Engineer: The binder covers a patch of loops and neighboring strands on a DUF1573 domain-containing protein from Bacteroidota.

The target sequence, possibly one domain of that protein, is: MFLAAMTIQAQDKPATPHDSIVFAATTHDYGTIVQASDGSCVFAFTNKGKAPIVLNDVKASCGCTVPEWTRTPVAPGEKGSIKVTYNTNNIGAFTKSITVNSNAVNSPLVLIIKGTVTAKQ

The starting design, a 77-residue minibinder, is: GLSEEEREYRIYYLDQILAALFELSHMYAKIIEKLKEKAKNGNKKYEKKAKRYERYLDEIVFYYLIFYREKRRLEAQ

How do they meet?

Analyst: On the binder's first helix, F22 rests against target P73 and A75, while H26 touches target T72 and P73 and hydrogen-bonds to the proline's backbone. On the second helix, L57 meets target T72, and D58 forms a salt bridge with target R71. Binder Y64, L65 and Y68 together cover target A51, P52, V54, P73 and N103. All structures and binding effects here are computed by a model, not measured.

Engineer: Each mutant is compared with the template, the best design so far. What does D58N do?

Analyst: It is predicted to impair binding. Asparagine is about the size of aspartate but lacks the charge that pairs with target R71, which probably explains the loss. The mutant cannot be placed reliably, so its contacts are unknown.

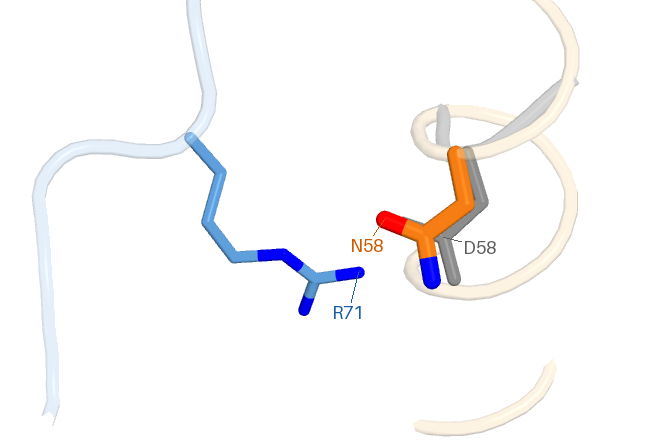
D58N laid onto the earlier pose near target R71, with the old side chain gray, the new one orange and the target blue. The close-ups each come from a single predicted structure, whose polar contacts are dashed; a bond that most other predictions lack is treated as absent in the text.

Engineer: What about F22Y, on the first helix?

Analyst: The predicted effect is positive, and this mutant becomes the template. Phenylalanine lies against target P73 and A75, whereas tyrosine, with its added hydroxyl, only grazes P73. Binder V61 gains contact with target P73, and binder Y64 loses target V54. This exchange does not clearly explain the gain.

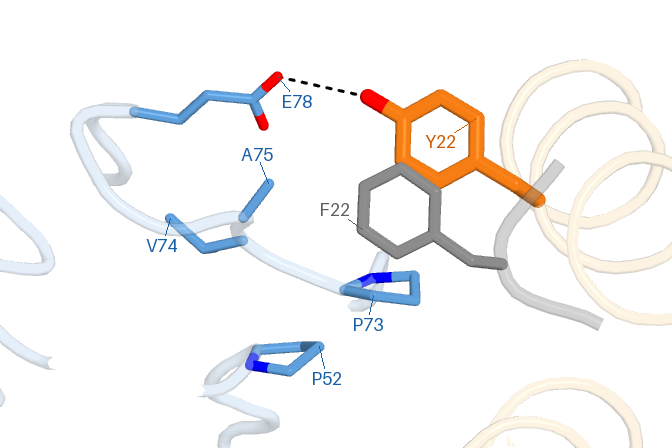
F22Y with target P52, P73, V74, A75 and E78.

Engineer: And A29H, further along that helix?

Analyst: It underperforms in silico. Alanine just brushes target T72, and the histidine mutant has no dependable pose. The larger, more polar ring may not fit beside that loop.

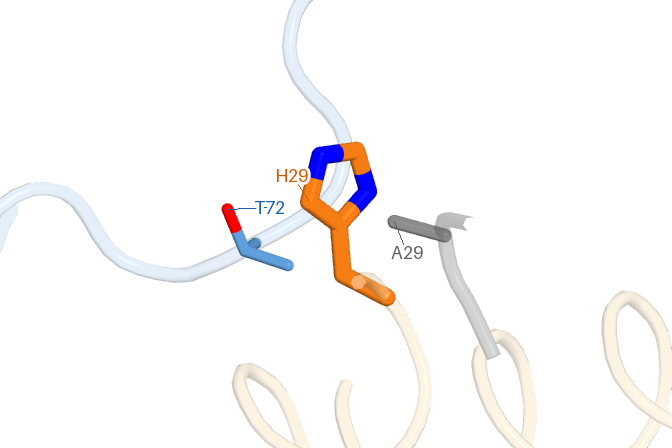
A29H beside target T72.

Engineer: How does V61F fare, on the second helix?

Analyst: It is computed to be strongly unfavorable. Valine sits against target V54 and P73, and with phenylalanine the binder's placement becomes uncertain. Both side chains are hydrophobic, so the likely problem is bulk holding the helix away from the target.

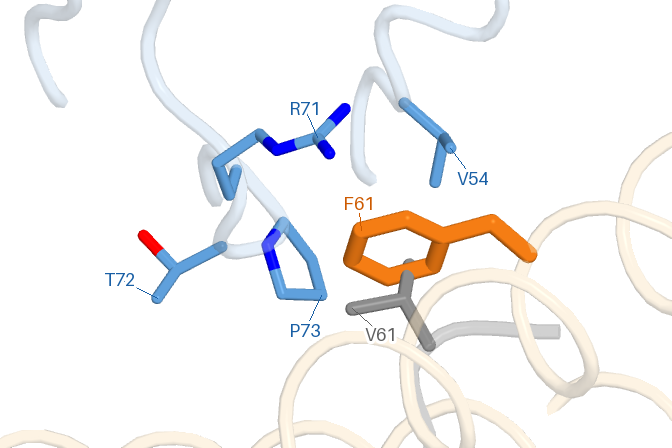
V61F with target V54, R71, T72 and P73.

Engineer: What happens with E54D, on the same helix?

Analyst: The predicted effect is neutral, so the template keeps glutamate. The shorter aspartate retains the salt bridge to target R71 but no longer lies against that side chain. Elsewhere, binder Y68 gains a hydrogen bond to the backbone of target K50.

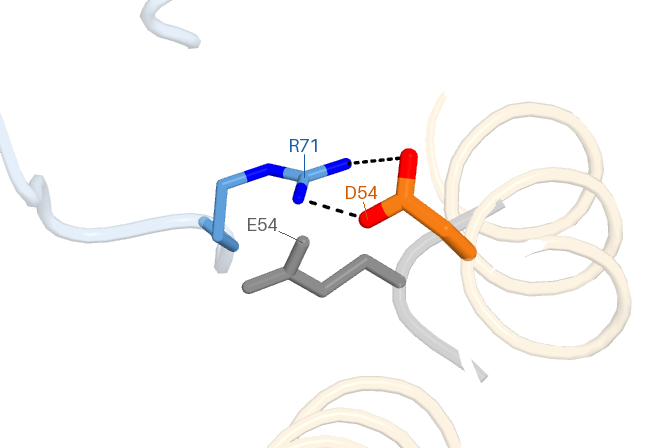
E54D beside target R71.

Engineer: And R72K, toward the binder's C-terminus?

Analyst: It is predicted to improve binding, and the template becomes F22Y+R72K. Lysine keeps the positive charge in a smaller group. Neither residue has a lasting contact with the target, so the contacts leave this gain unexplained.

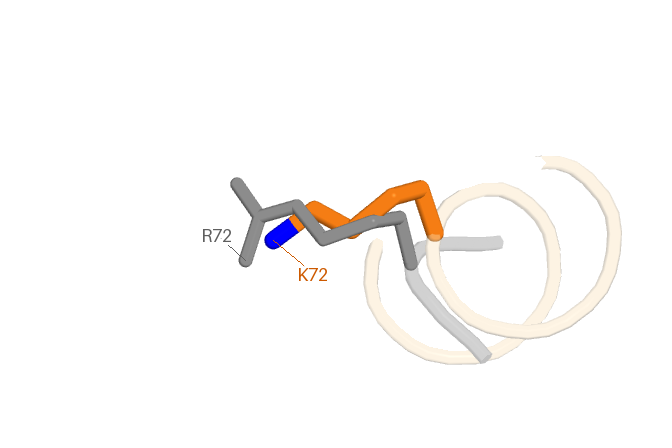
R72K, with no target residue close enough to draw.

Engineer: What does D15S do on the first helix?

Analyst: Predicted binding is essentially unchanged, and the replacement is not kept. It removes a negative charge where neither side chain steadily touches the target. Binder Y22, which hydrogen-bonds to target E78 in the current template, loses that bond without evident cost.

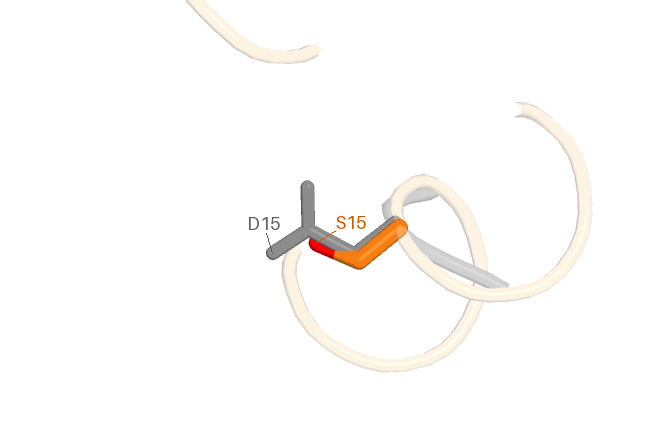
D15S, with no target residue within drawing range.

Engineer: How about D58W, on the second helix?

Analyst: The predicted effect is strongly negative. A large neutral ring replaces the acid that pairs with target R71, and no trustworthy pose emerges. Since asparagine also does worse, lost charge is a plausible shared cause, with tryptophan's bulk perhaps adding to it.

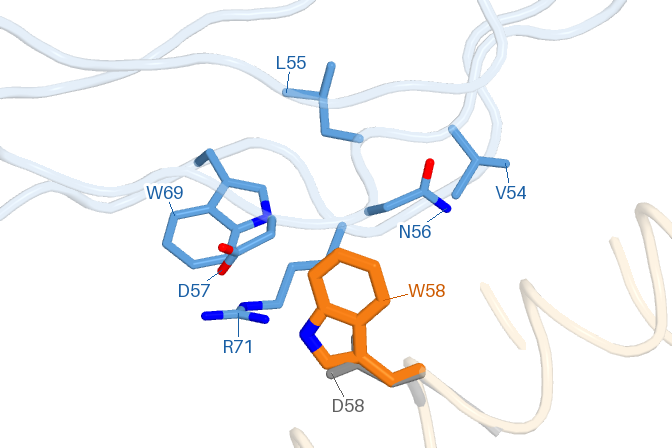
D58W laid onto the earlier pose, with target V54, L55, N56, D57, W69 and R71.

Engineer: What is the result for V61A?

Analyst: It outperforms the template in silico by a wide margin and is carried forward. Alanine still touches target V54 and P73, while binder L57 gains contact with target T72 and binder L65 with target N103. A smaller side chain may let the helix settle more closely, which also fits the result for phenylalanine.

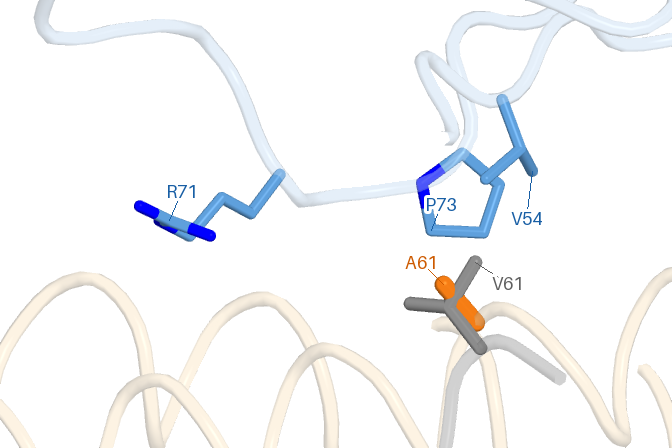
V61A with target V54, R71 and P73, the old binder laid onto the new pose.

Engineer: And A76I, at the end of the second helix?

Analyst: It is computed to make little difference, so alanine stays. Neither residue holds a contact with the target, and the added hydrophobic surface apparently has nothing there to cover.

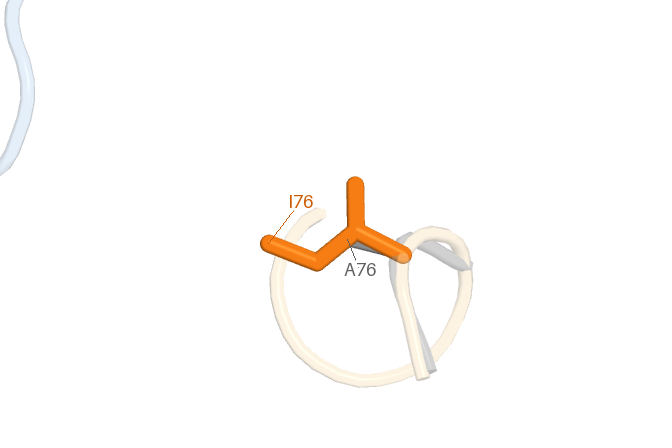
A76I, the old binder laid onto the new pose, with no target residue near enough to show.

Engineer: What does Y68V do on that helix?

Analyst: It is predicted to impair binding severely. Tyrosine spans target A51 and P52, but valine reaches only P52. The binder shifts, and its A61 loses target P73. The long aromatic side chain seems to brace this end of the interface in a way that a short, branched one cannot.

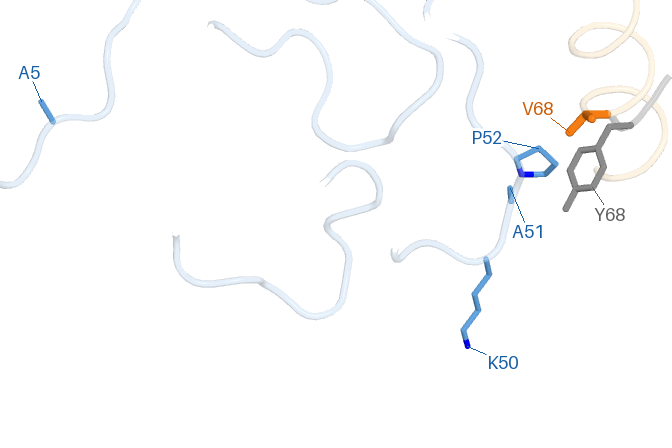
Y68V with target A5, K50, A51 and P52.

Engineer: How does E54D behave on the current template?

Analyst: Here it is computed to be highly unfavorable. Both acids lie against target R71 and form the salt bridge, so the contacts do not account for the drop. The same replacement is neutral before the template acquires V61A+R72K, which suggests that tolerance for a shorter side chain depends on the rest of the binder.

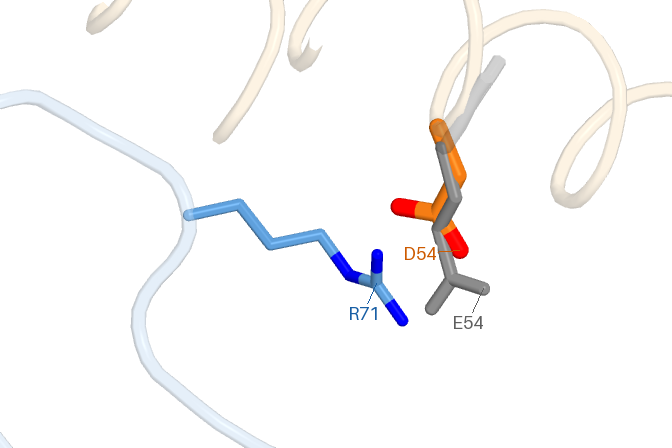
E54D next to target R71.

Engineer: What about I11L, early in the first helix?

Analyst: It performs on a par with the template in silico and is not adopted. These hydrophobic side chains differ only in branching, and neither engages the target consistently.

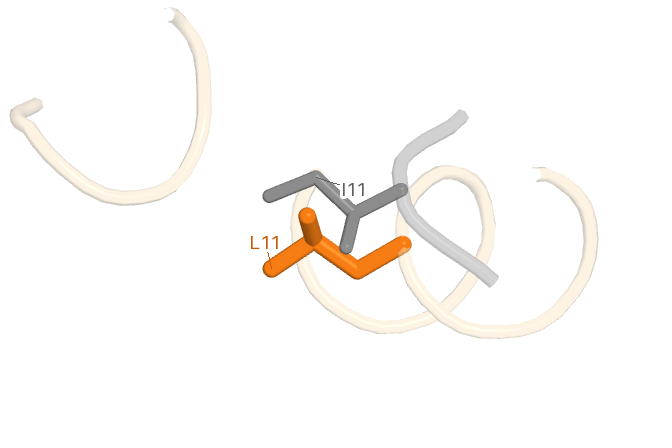
I11L, with no target residue close enough to appear.

Engineer: And Y22F, which restores the starting residue?

Analyst: It underperforms badly in silico. Removing the hydroxyl removes the hydrogen bond to target E78, and the ring lies against target P52, P73 and A75 in a shifted pose. Binder H26, Y64 and L65 gain contacts with target P73, V54 and N56, respectively. However, binder K36 loses its salt bridge to target E68, and binder E54 loses both its packing and its salt bridge with target R71.

Tyrosine may favor an orientation that permits those charge pairs. Its hydrogen bond is unlikely to be the whole reason, since F22Y helps before that bond appears and D15S loses it harmlessly.

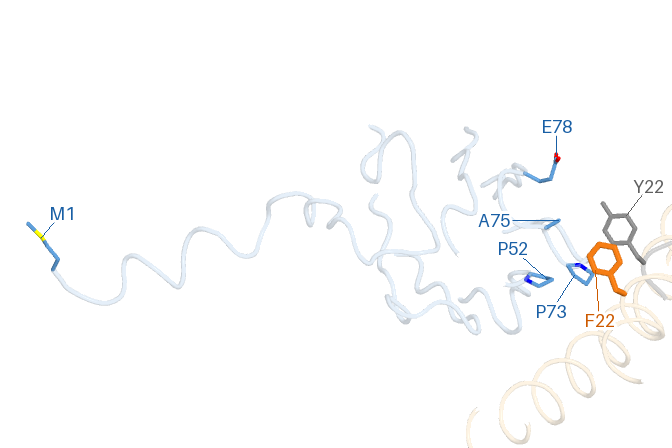
Y22F with target M1, P52, P73, A75 and E78.

Engineer: What follows from E54M?

Analyst: The predicted effect is negative and large. Methionine still lies along target R71 but cannot form the salt bridge, and the binder moves. Taken with the aspartate results, this suggests that the current template needs both glutamate's charge and its reach.

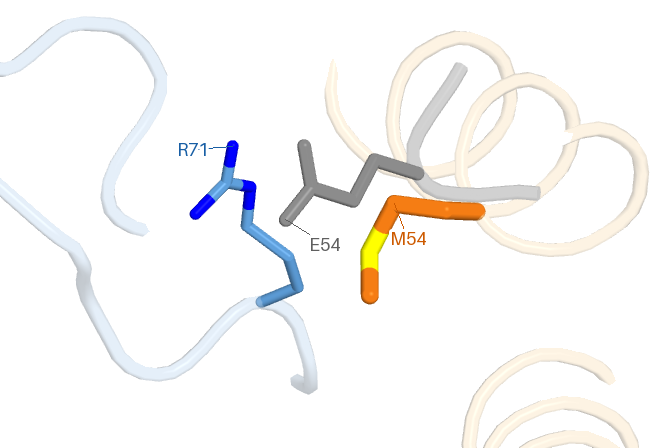
E54M beside target R71.

Engineer: How about R69H, on the second helix?

Analyst: It is computed to be about neutral, so arginine remains. Arginine only skims target N103, and histidine has no persistent contact. The pose changes, but that glancing contact appears to contribute little.

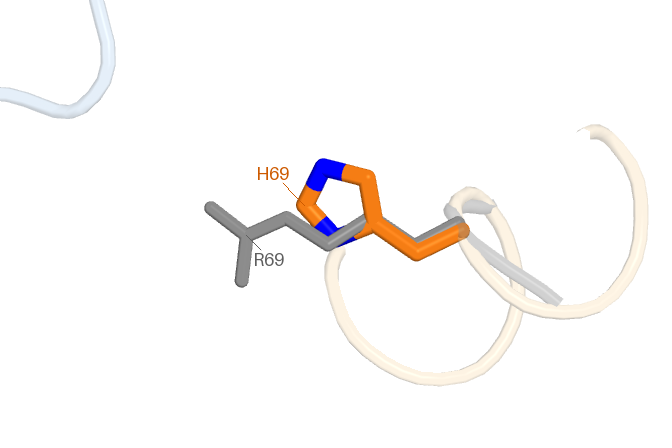
R69H, the old binder laid onto the new pose, with no target residue in drawing range.

Engineer: Which design comes out best overall?

Analyst: F22Y+V61A+R72K, which far outperforms the starting design in silico and has a confidently predicted interface.

Its sequence is: GLSEEEREYRIYYLDQILAALYELSHMYAKIIEKLKEKAKNGNKKYEKKAKRYERYLDEIAFYYLIFYREKKRLEAQ

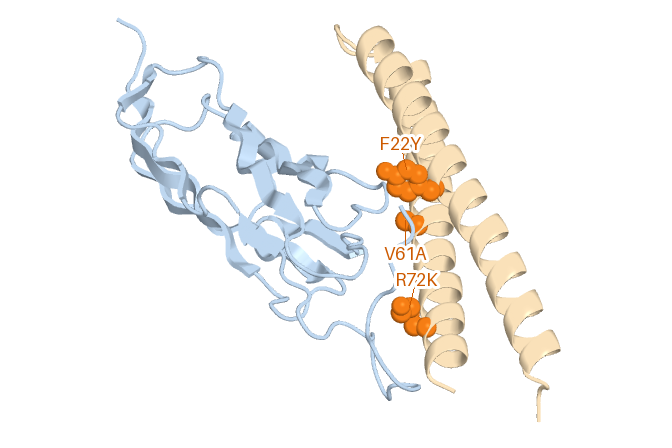
The whole final complex, with the target pale blue, the binder pale orange and the side chains of F22Y+V61A+R72K as orange spheres.

Engineer: What does this target want from a binder?

Analyst: The predictions favor close hydrophobic packing on its loops, with charge pairs alongside. At the center, binder position 61 does best with a small alanine against target V54 and P73. Around it, binder L57 covers target R71 and T72, binder Y64 covers target P52 and P73, and binder L65 covers target V54 and N103. Binder Y68 supplies the aromatic reach to target A51 and P52. Target R71 is best served by acids, glutamate at binder position 54 and aspartate at 58.

On the first helix, tyrosine is favored at 22, near target E78. Binder S25 and H26 rest on target T72, and binder K36 pairs with target E68, although these, like binder L57, Y64 and L65, are untested by replacement. Lysine at binder position 72 is favored for no visible reason, while the replacements tried at 11, 15, 69 and 76 matter little.

The predictions argue against bulky rings at binder positions 29 and 61, removing the charge at 54 or 58, shortening 54 or 68 in this design, and returning 22 to phenylalanine.